Fitting a nanobody to an acidic helical surface

How does a binder grip a surface where negative charges surround a small greasy patch? Carboxylates are costly to pull out of water unless they find polar partners, while the nonpolar groups beside them favor being covered. This is the problem posed by a largely helical site on a DUF86 domain-containing protein from Eubacteriales. The structures and outcomes here come from a prediction model, and real binding may differ.

The target: MPRIEDSERDINIISHILDYCRDIETTHAEFSRSKEKFFLTRTYQNAVGMCVLQIGELVKHLSPAFTKAHPSIDWRSAARARDIYAHHYGRMDFEIAWETATTVIDELTAFCEEYLS

The starting nanobody, numbered sequentially along its chain: EVQLVESGGGLVQPGGSLRLSCAASGFTFYRYPMSWVRQAPGKGLEWVSYISAGGGTINYADSVKGRFTISRDNSKNTLYLQMNSLRAEDTASYYCARVSYVTGKPSVWGQGTLVTVSS

Structure prediction before any mutation:
């Protein structure tokens, strides 16, 4: 079965990705998952941004075999999510950052939870 | 308990329209991609359409492209299929399905709603 043949390294990476996804969920709960508060609150932006940066780096280390076996996630977009936060300091596109923090993270969370269950 | 309940099926003449709905409960609907799958009487399952969790990616089978529109309302936990220009070959039971991120395939199914296209 494909999941049994996944490397121990890939499984560990997915576990760490899920930890950061859950940290983002905790941060969203603190701010009532409010798009308006996200746009106005630097501490909200920074807490989410740190997690997104770590997730993007972790995604880059997944083996090509793993990402090929699981095409329902857009792994390139997940890896590029960190660039939105890393490259837009002071001029952040808040709409794209919010989409990353919500839609992309929700999909990734659901994948990781299902995969590790 | 995860539940998907389809509605909106019925008898319609060729060229007509129907809108199917699928009410979801028991899971975080907005996090999951969804599909419509159909089964014509005595035939196998045929994938119809797919929509991503946020609605940003949408795909259709060639047989329905241009005539069917999938959509979702995440605030109402509801999936939709607007079917226009219906043909006799669209006659089938239509199933709402949650797509597994791990397999990329439908993993949880509704009971189906029957659409009959007949003159």
């Amino acid at each position: 079965m494909p999941r049994i043949e996944d490397s121990e390294r890939d499984i560990n990476i997915i576990s760490h990705i899920l930890d950061y996804c859950r940290d983002i969920e905790t941060t969203h709960a603190e701010f009532s998952r409010s798009k308006e508060k996200f746009f106005l609150t630097r501490t909200y932006q920074n807490a989410v941004g740190m997690c997104v940066l770590q997730i993007g780096e972790l995604v880059k280390h997944l083996s090509p075999a793993f990402t090929k076996a699981h095409p329902s996630i857009d792994w390139r977009s997940a890896a590029r999510a960190r660039d939105i936060y890393a490259h837009h300091y002071g001029r952040m596109d808040f709409e794209i950052a919010w989409e990353t923090a919500t839609t992309v993270i929700d999909e990734l969370t659901a994948f990781c939870e299902e995969y590790l269950s | 308990e995860v539940q998907l309940v389809e509605s909106g099926g019925g008898l319609v003449q060729p060229g007509g329209s129907l809108r199917l709905s699928c009410a979801a409960s028991g899971f975080t609907f907005y996090r999951y991609p969804m599909s419509w799958v159909r089964q014509a009487p005595g035939k196998g399952l045929e994938w119809v359409s797919y929509i991503s969790a946020g609605g940003g990616t949408i795909n259709y089978a060639d047989s329905v492209k241009g005539r069917f529109t999938i959509s979702r309302d995440n605030s109402k936990n509801t999936l939709y299929l607007q079917m226009n220009s219906l043909r006799a070959e669209d006659t089938a039971s239509y199933y709402c399905a949650r797509v597994s991120y791990v397999t990329g395939k439908p993993s949880v199914w509704g009971q189906g709603t029957l659409v009959t296209v007949s003159s």

The nanobody begins as the current lead. Its Tyr30, Arg31 and Tyr32 in CDR1, Ala53 in CDR2, and Ser100, Tyr101 and Val102 in CDR3 meet the target.

What happens with proline in place of Ala53 and isoleucine in place of Tyr101? Predicted affinity decreases. Ala53 rests against the target's Glu107, while Tyr101 lies across its Ile73, Glu107, Ala110 and Phe111 and makes backbone hydrogen bonds to Ser72 and Glu114. The variant cannot be placed reliably. A stiffer loop or a shorter, branched side chain could be responsible.

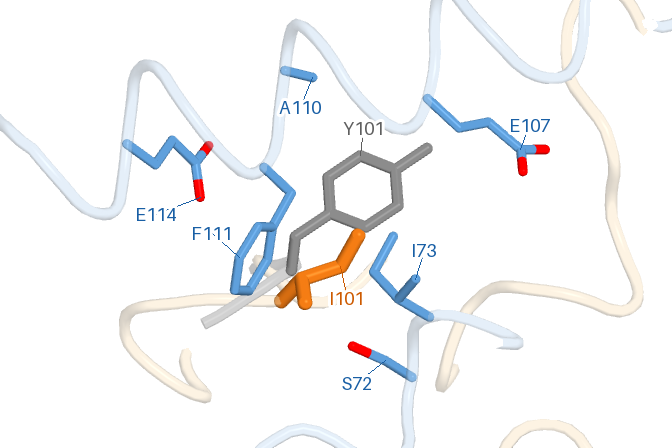
Isoleucine in place of Tyr101 near Ile73 and Phe111, with old side chains gray, new ones orange and target residues blue. Here and below, any dashes link polar atoms that lie close in one sampled model; the discussion ignores those that don't recur across predictions.

How about tyrosine in place of both Ala53 and Ser100, with asparagine in place of Val102? The predicted effect is negative. Ser100 hydrogen-bonds to the target's Glu114, and Val102 nestles against its Phe111, Glu114 and Tyr115. No dependable pose emerges, perhaps because the rings crowd the interface or the amide suits aromatic neighbors poorly.

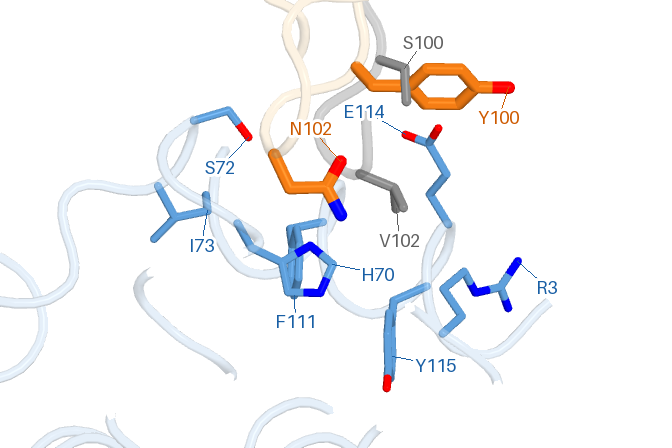
Asparagine in place of Val102 and tyrosine in place of Ser100, overlaid on the earlier pose near Phe111, Glu114 and Tyr115.

What does glutamine in place of Arg31 do, alongside isoleucine in place of Val102? The design is inferior by the score. Arg31 forms salt bridges with the target's Glu25 and Asp106, although it also sits near the like-charged Arg33. Neutral glutamine cannot make such bridges, which may be why the pose becomes uncertain.

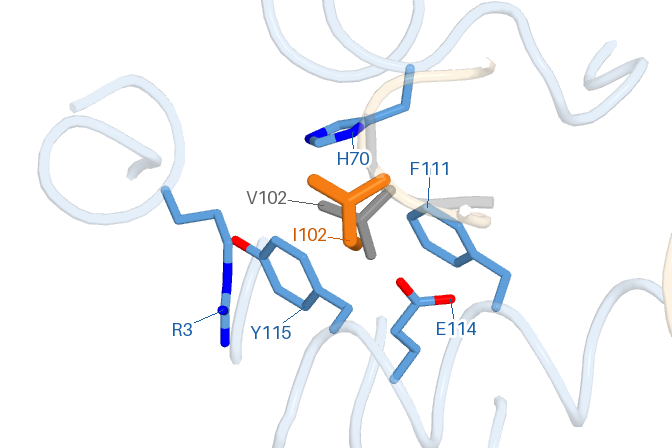
Isoleucine in place of Val102, overlaid on the earlier pose near Phe111 and Tyr115.

And isoleucine in place of both Arg31 and Val102? Predicted affinity decreases, again without a trustworthy pose. Isoleucine offers the acids near position 31 no polar partner. Yet this trial shares its CDR3 change with the previous one, so extra bulk at 102 could explain both.

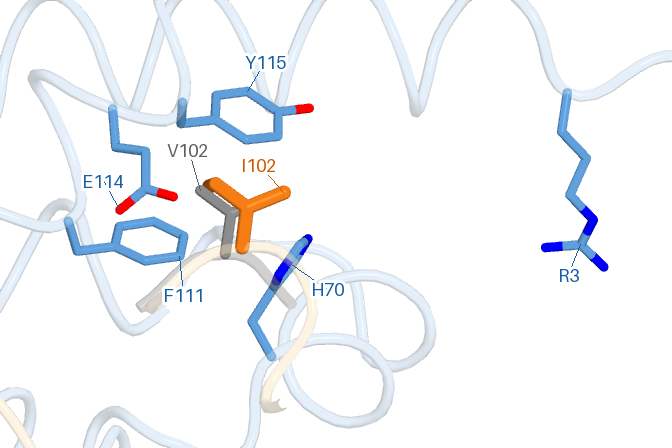
Isoleucine in place of Val102 beside Phe111, Glu114 and Tyr115.

What follows from tyrosine in place of Arg31, glycine in place of Tyr32 and serine in place of Ala53? The predicted effect is negative. Besides the arginine's charge, the binder gives up the ring that covers the target's Ala110. Either loss might matter, but the new placement is too unsure to tell.

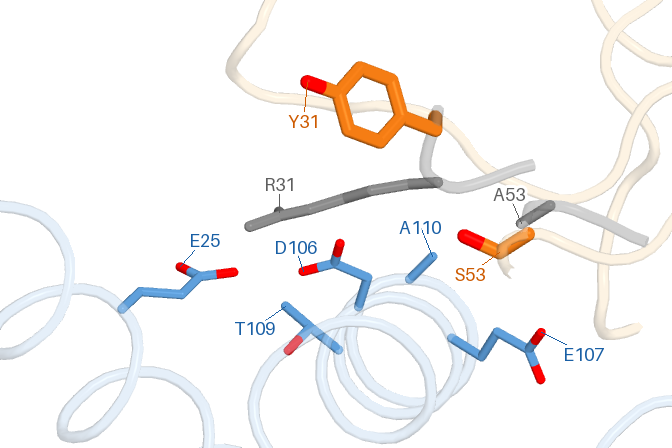
Tyrosine in place of Arg31 and serine in place of Ala53, with Glu25, Asp106 and Glu107.

How does the binder fare with glutamate in place of Tyr32 and tyrosine in place of Gly104? It is inferior by the score and finds no settled position. Glutamate replaces the packing on the target's Ala110 with a charge this surface may repel. Gly104 has no lasting contact, though a large residue there could reshape CDR3.

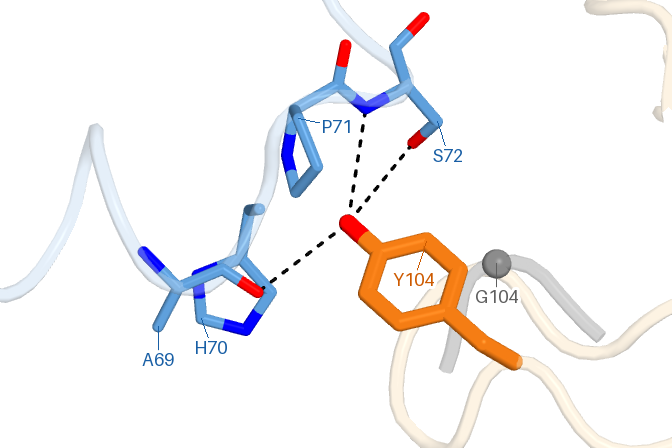
Tyrosine in place of Gly104 near His70, Pro71 and Ser72.

What about arginine in place of Tyr32 and threonine in place of Ala53? Predicted affinity decreases, and the pose is unresolved. Positive charge seems a natural match for this target, but these binder positions rest on its Ala110 and Glu107, where shape may count for more.

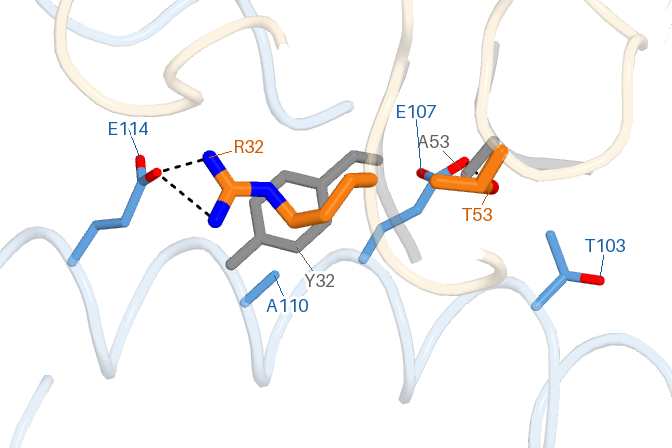
Arginine in place of Tyr32 and threonine in place of Ala53, near Glu107 and Ala110.

What comes of phenylalanine in place of Tyr101 and histidine in place of Val102? The predicted effect is negative. Phenylalanine removes only a hydroxyl, whereas histidine brings a larger, polar ring to the target's Phe111 and Tyr115. Histidine is the likelier suspect, but no credible pose confirms that.

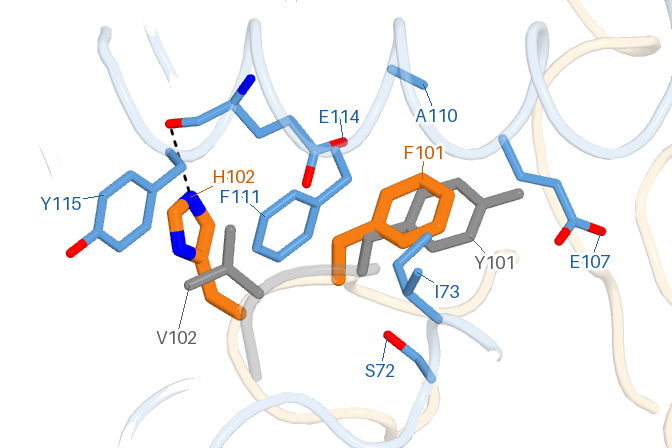
Phenylalanine in place of Tyr101 and histidine in place of Val102, near Ile73, Phe111 and Tyr115.

Where do leucine in place of Tyr30, glycine in place of Ala53 and leucine in place of Tyr101 take the design? It is inferior by the score, with no firm placement. All three shrink side chains that touch the target, at Asp106, Glu107 and the patch around Phe111 respectively, so together they may leave gaps.

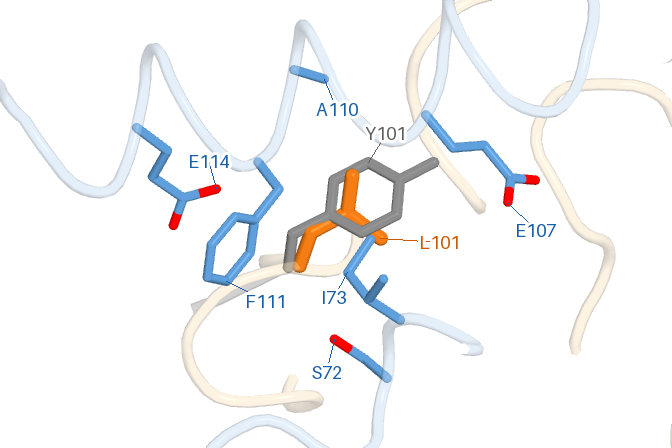
Leucine in place of Tyr101 among Ile73, Ala110 and Phe111.

What happens with methionine in place of Tyr101 and serine in place of Thr103? Predicted affinity increases, and this becomes the current lead. Met101 keeps the tyrosine's packing partners and its backbone hydrogen bond to the target's Glu114, but now leans on Ser72 without bonding to it. Ser103 grazes Ser72, where threonine had no steady contact.

Elsewhere, the binder's Ala53 gains a backbone hydrogen bond to Glu107, and its Arg31 trades the Asp106 salt bridge for one with Glu113. Flexible, unbranched methionine may let the interface settle, although the serine could share the credit.

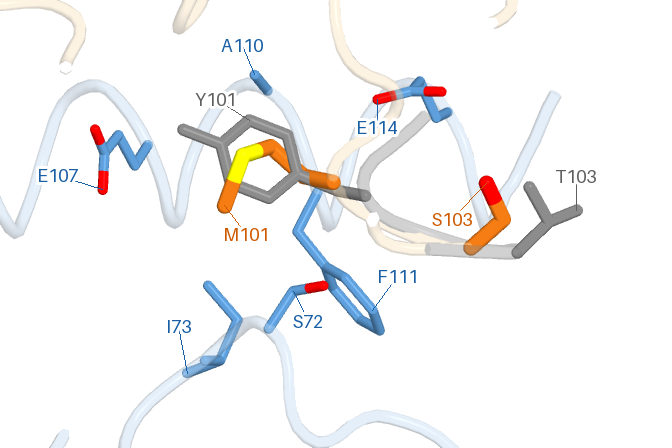
Methionine in place of Tyr101 and serine in place of Thr103, with Ser72, Ile73 and Phe111.

How about leucine in place of Tyr50 and asparagine in place of Ser52, both in CDR2? Predicted affinity increases greatly, giving a new current lead. Leu50 loses the tyrosine's faint contact with the target's Glu107. Asn52 brushes the target's Thr103 and Glu107 as serine did, and just reaches Glu99. Such light contacts do not explain so large a gain.

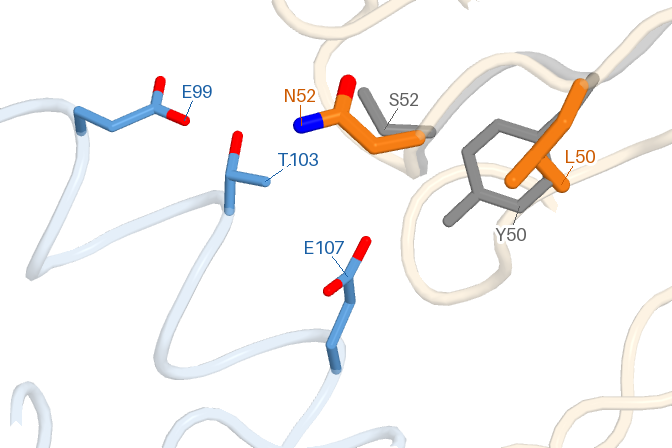
Asparagine in place of Ser52 and leucine in place of Tyr50, near Glu99, Thr103 and Glu107.

What results from glutamine in place of Tyr30, asparagine in place of Gly54 and tryptophan in place of Ser100? The predicted effect is strongly negative, and the pose becomes unreliable. Tyr30 lies against the target's Arg33 and Asp106, Gly54 skims its Thr103, and Ser100 skims Ser72 and Glu114. Lost ring packing or crowding at either small residue could be the cause.

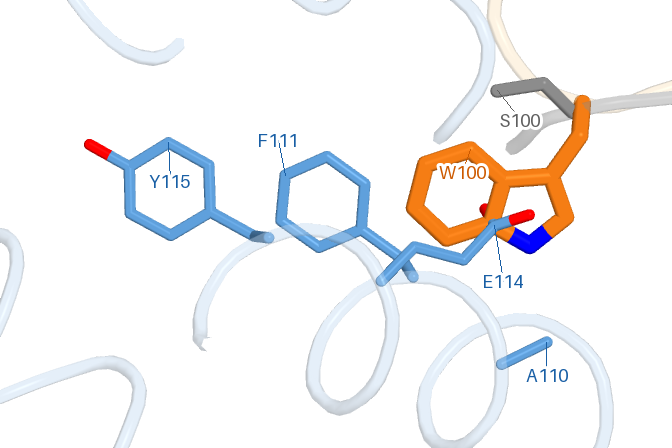
Tryptophan in place of Ser100, overlaid on the earlier pose near Phe111 and Glu114.

And methionine in place of Arg31, alanine in place of Ser100 and glutamate in place of Val102? The design is far inferior by the score, with no convincing pose. Methionine cannot keep the salt bridges to the target's Glu25 and Glu113, alanine lacks the serine's hydroxyl, and glutamate puts an acid where valine touches Phe111, Tyr115 and Glu114. Charge mismatch is a plausible reading.

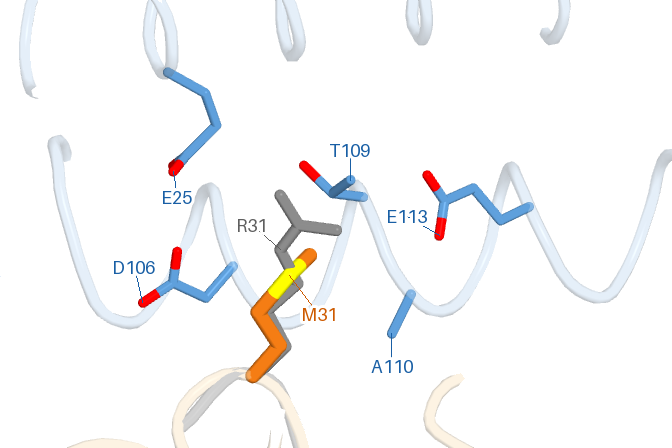
Methionine in place of Arg31, overlaid on the earlier pose near Glu25 and Glu113.

What do lysine in place of Arg31 and serine in place of Met101 bring? Predicted affinity decreases sharply. Lysine preserves both salt bridges and the packing on the target's Asp106 and Thr109. Ser101 still touches Ala110 and Phe111 and makes backbone hydrogen bonds to Ser72 and Glu114, but no longer reaches Ile73 or Glu107. Another backbone bond to Ser72 shifts from the binder's Gly104 to its Val102. The lost packing is the likeliest cause, though lysine is not tested alone.

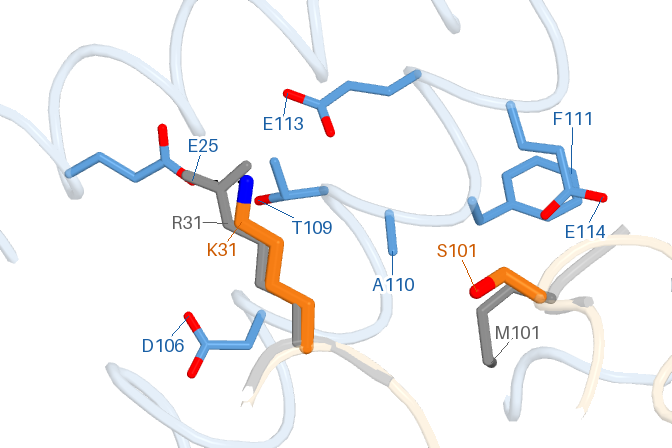
Serine in place of Met101 and lysine in place of Arg31, with Glu25, Phe111 and Glu113.

What about alanine in place of Thr28 in CDR1, with isoleucine in place of Val99 and glutamate in place of Lys105 in CDR3? The design is superior by the score and becomes the current lead. None of these positions holds a steady target contact before or after, so any explanation, such as altered loop shape, is conjecture.

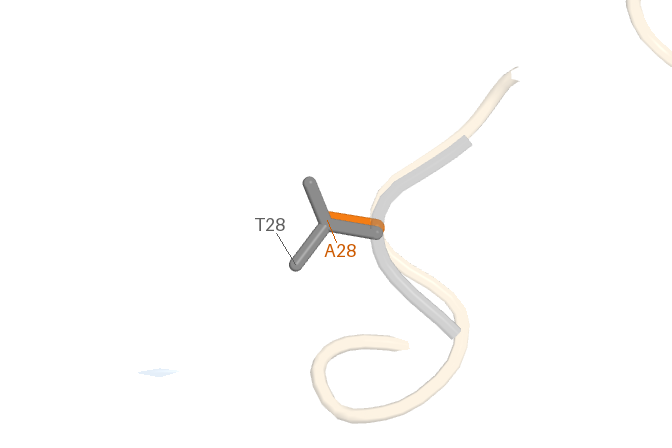
Alanine in place of Thr28, with no target residue close enough to draw.

How do leucine in place of Arg31 and arginine in place of Ser100 fare? The predicted effect is strongly negative, and no clear pose remains. In the current lead, Arg31 pairs with the target's Glu113 and Ser100 hydrogen-bonds to its Glu114. Leucine cannot form that salt bridge, and arginine may be too long for the serine's space.

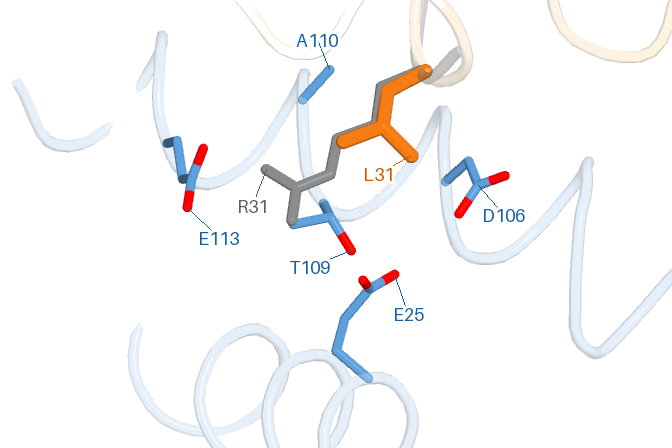
Leucine in place of Arg31, overlaid on the earlier pose near Asp106, Thr109 and Glu113.

The best design overall carries Ala28, Leu50, Asn52, Ile99, Met101, Ser103 and Glu105. It is far superior to the start by the score, and its interface is predicted with confidence.

Its sequence: EVQLVESGGGLVQPGGSLRLSCAASGFAFYRYPMSWVRQAPGKGLEWVSLINAGGGTINYADSVKGRFTISRDNSKNTLYLQMNSLRAEDTASYYCARISMVSGEPSVWGQGTLVTVSS

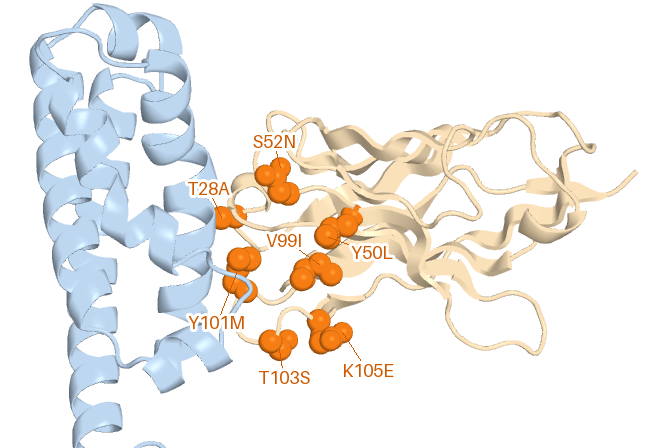
The final complex, with the target pale blue, the binder pale orange and changed side chains as orange spheres.

What, then, does this target want? The predictions favor a long, flexible, nonpolar side chain at binder position 101, spanning the target's Ile73, Ala110 and Phe111, with compact Val102 against Phe111 and Tyr115. Around them, the target's acids find partners: Glu113 a salt bridge from Arg31, and Glu25, Glu107 and Glu114 hydrogen bonds from Tyr30, the Ala53 backbone and Ser100 respectively. Tyr32 covers Ala110. Leu50 and Asn52 are favored as a pair despite little contact.

The predictions disfavor designs that remove the positive charge at 31, lose the rings at 30 or 32, add bulk at 53 or 100, cut 101 down to serine, or put a polar group at 102. Because every trial combines changes, each of these cautions remains an inference.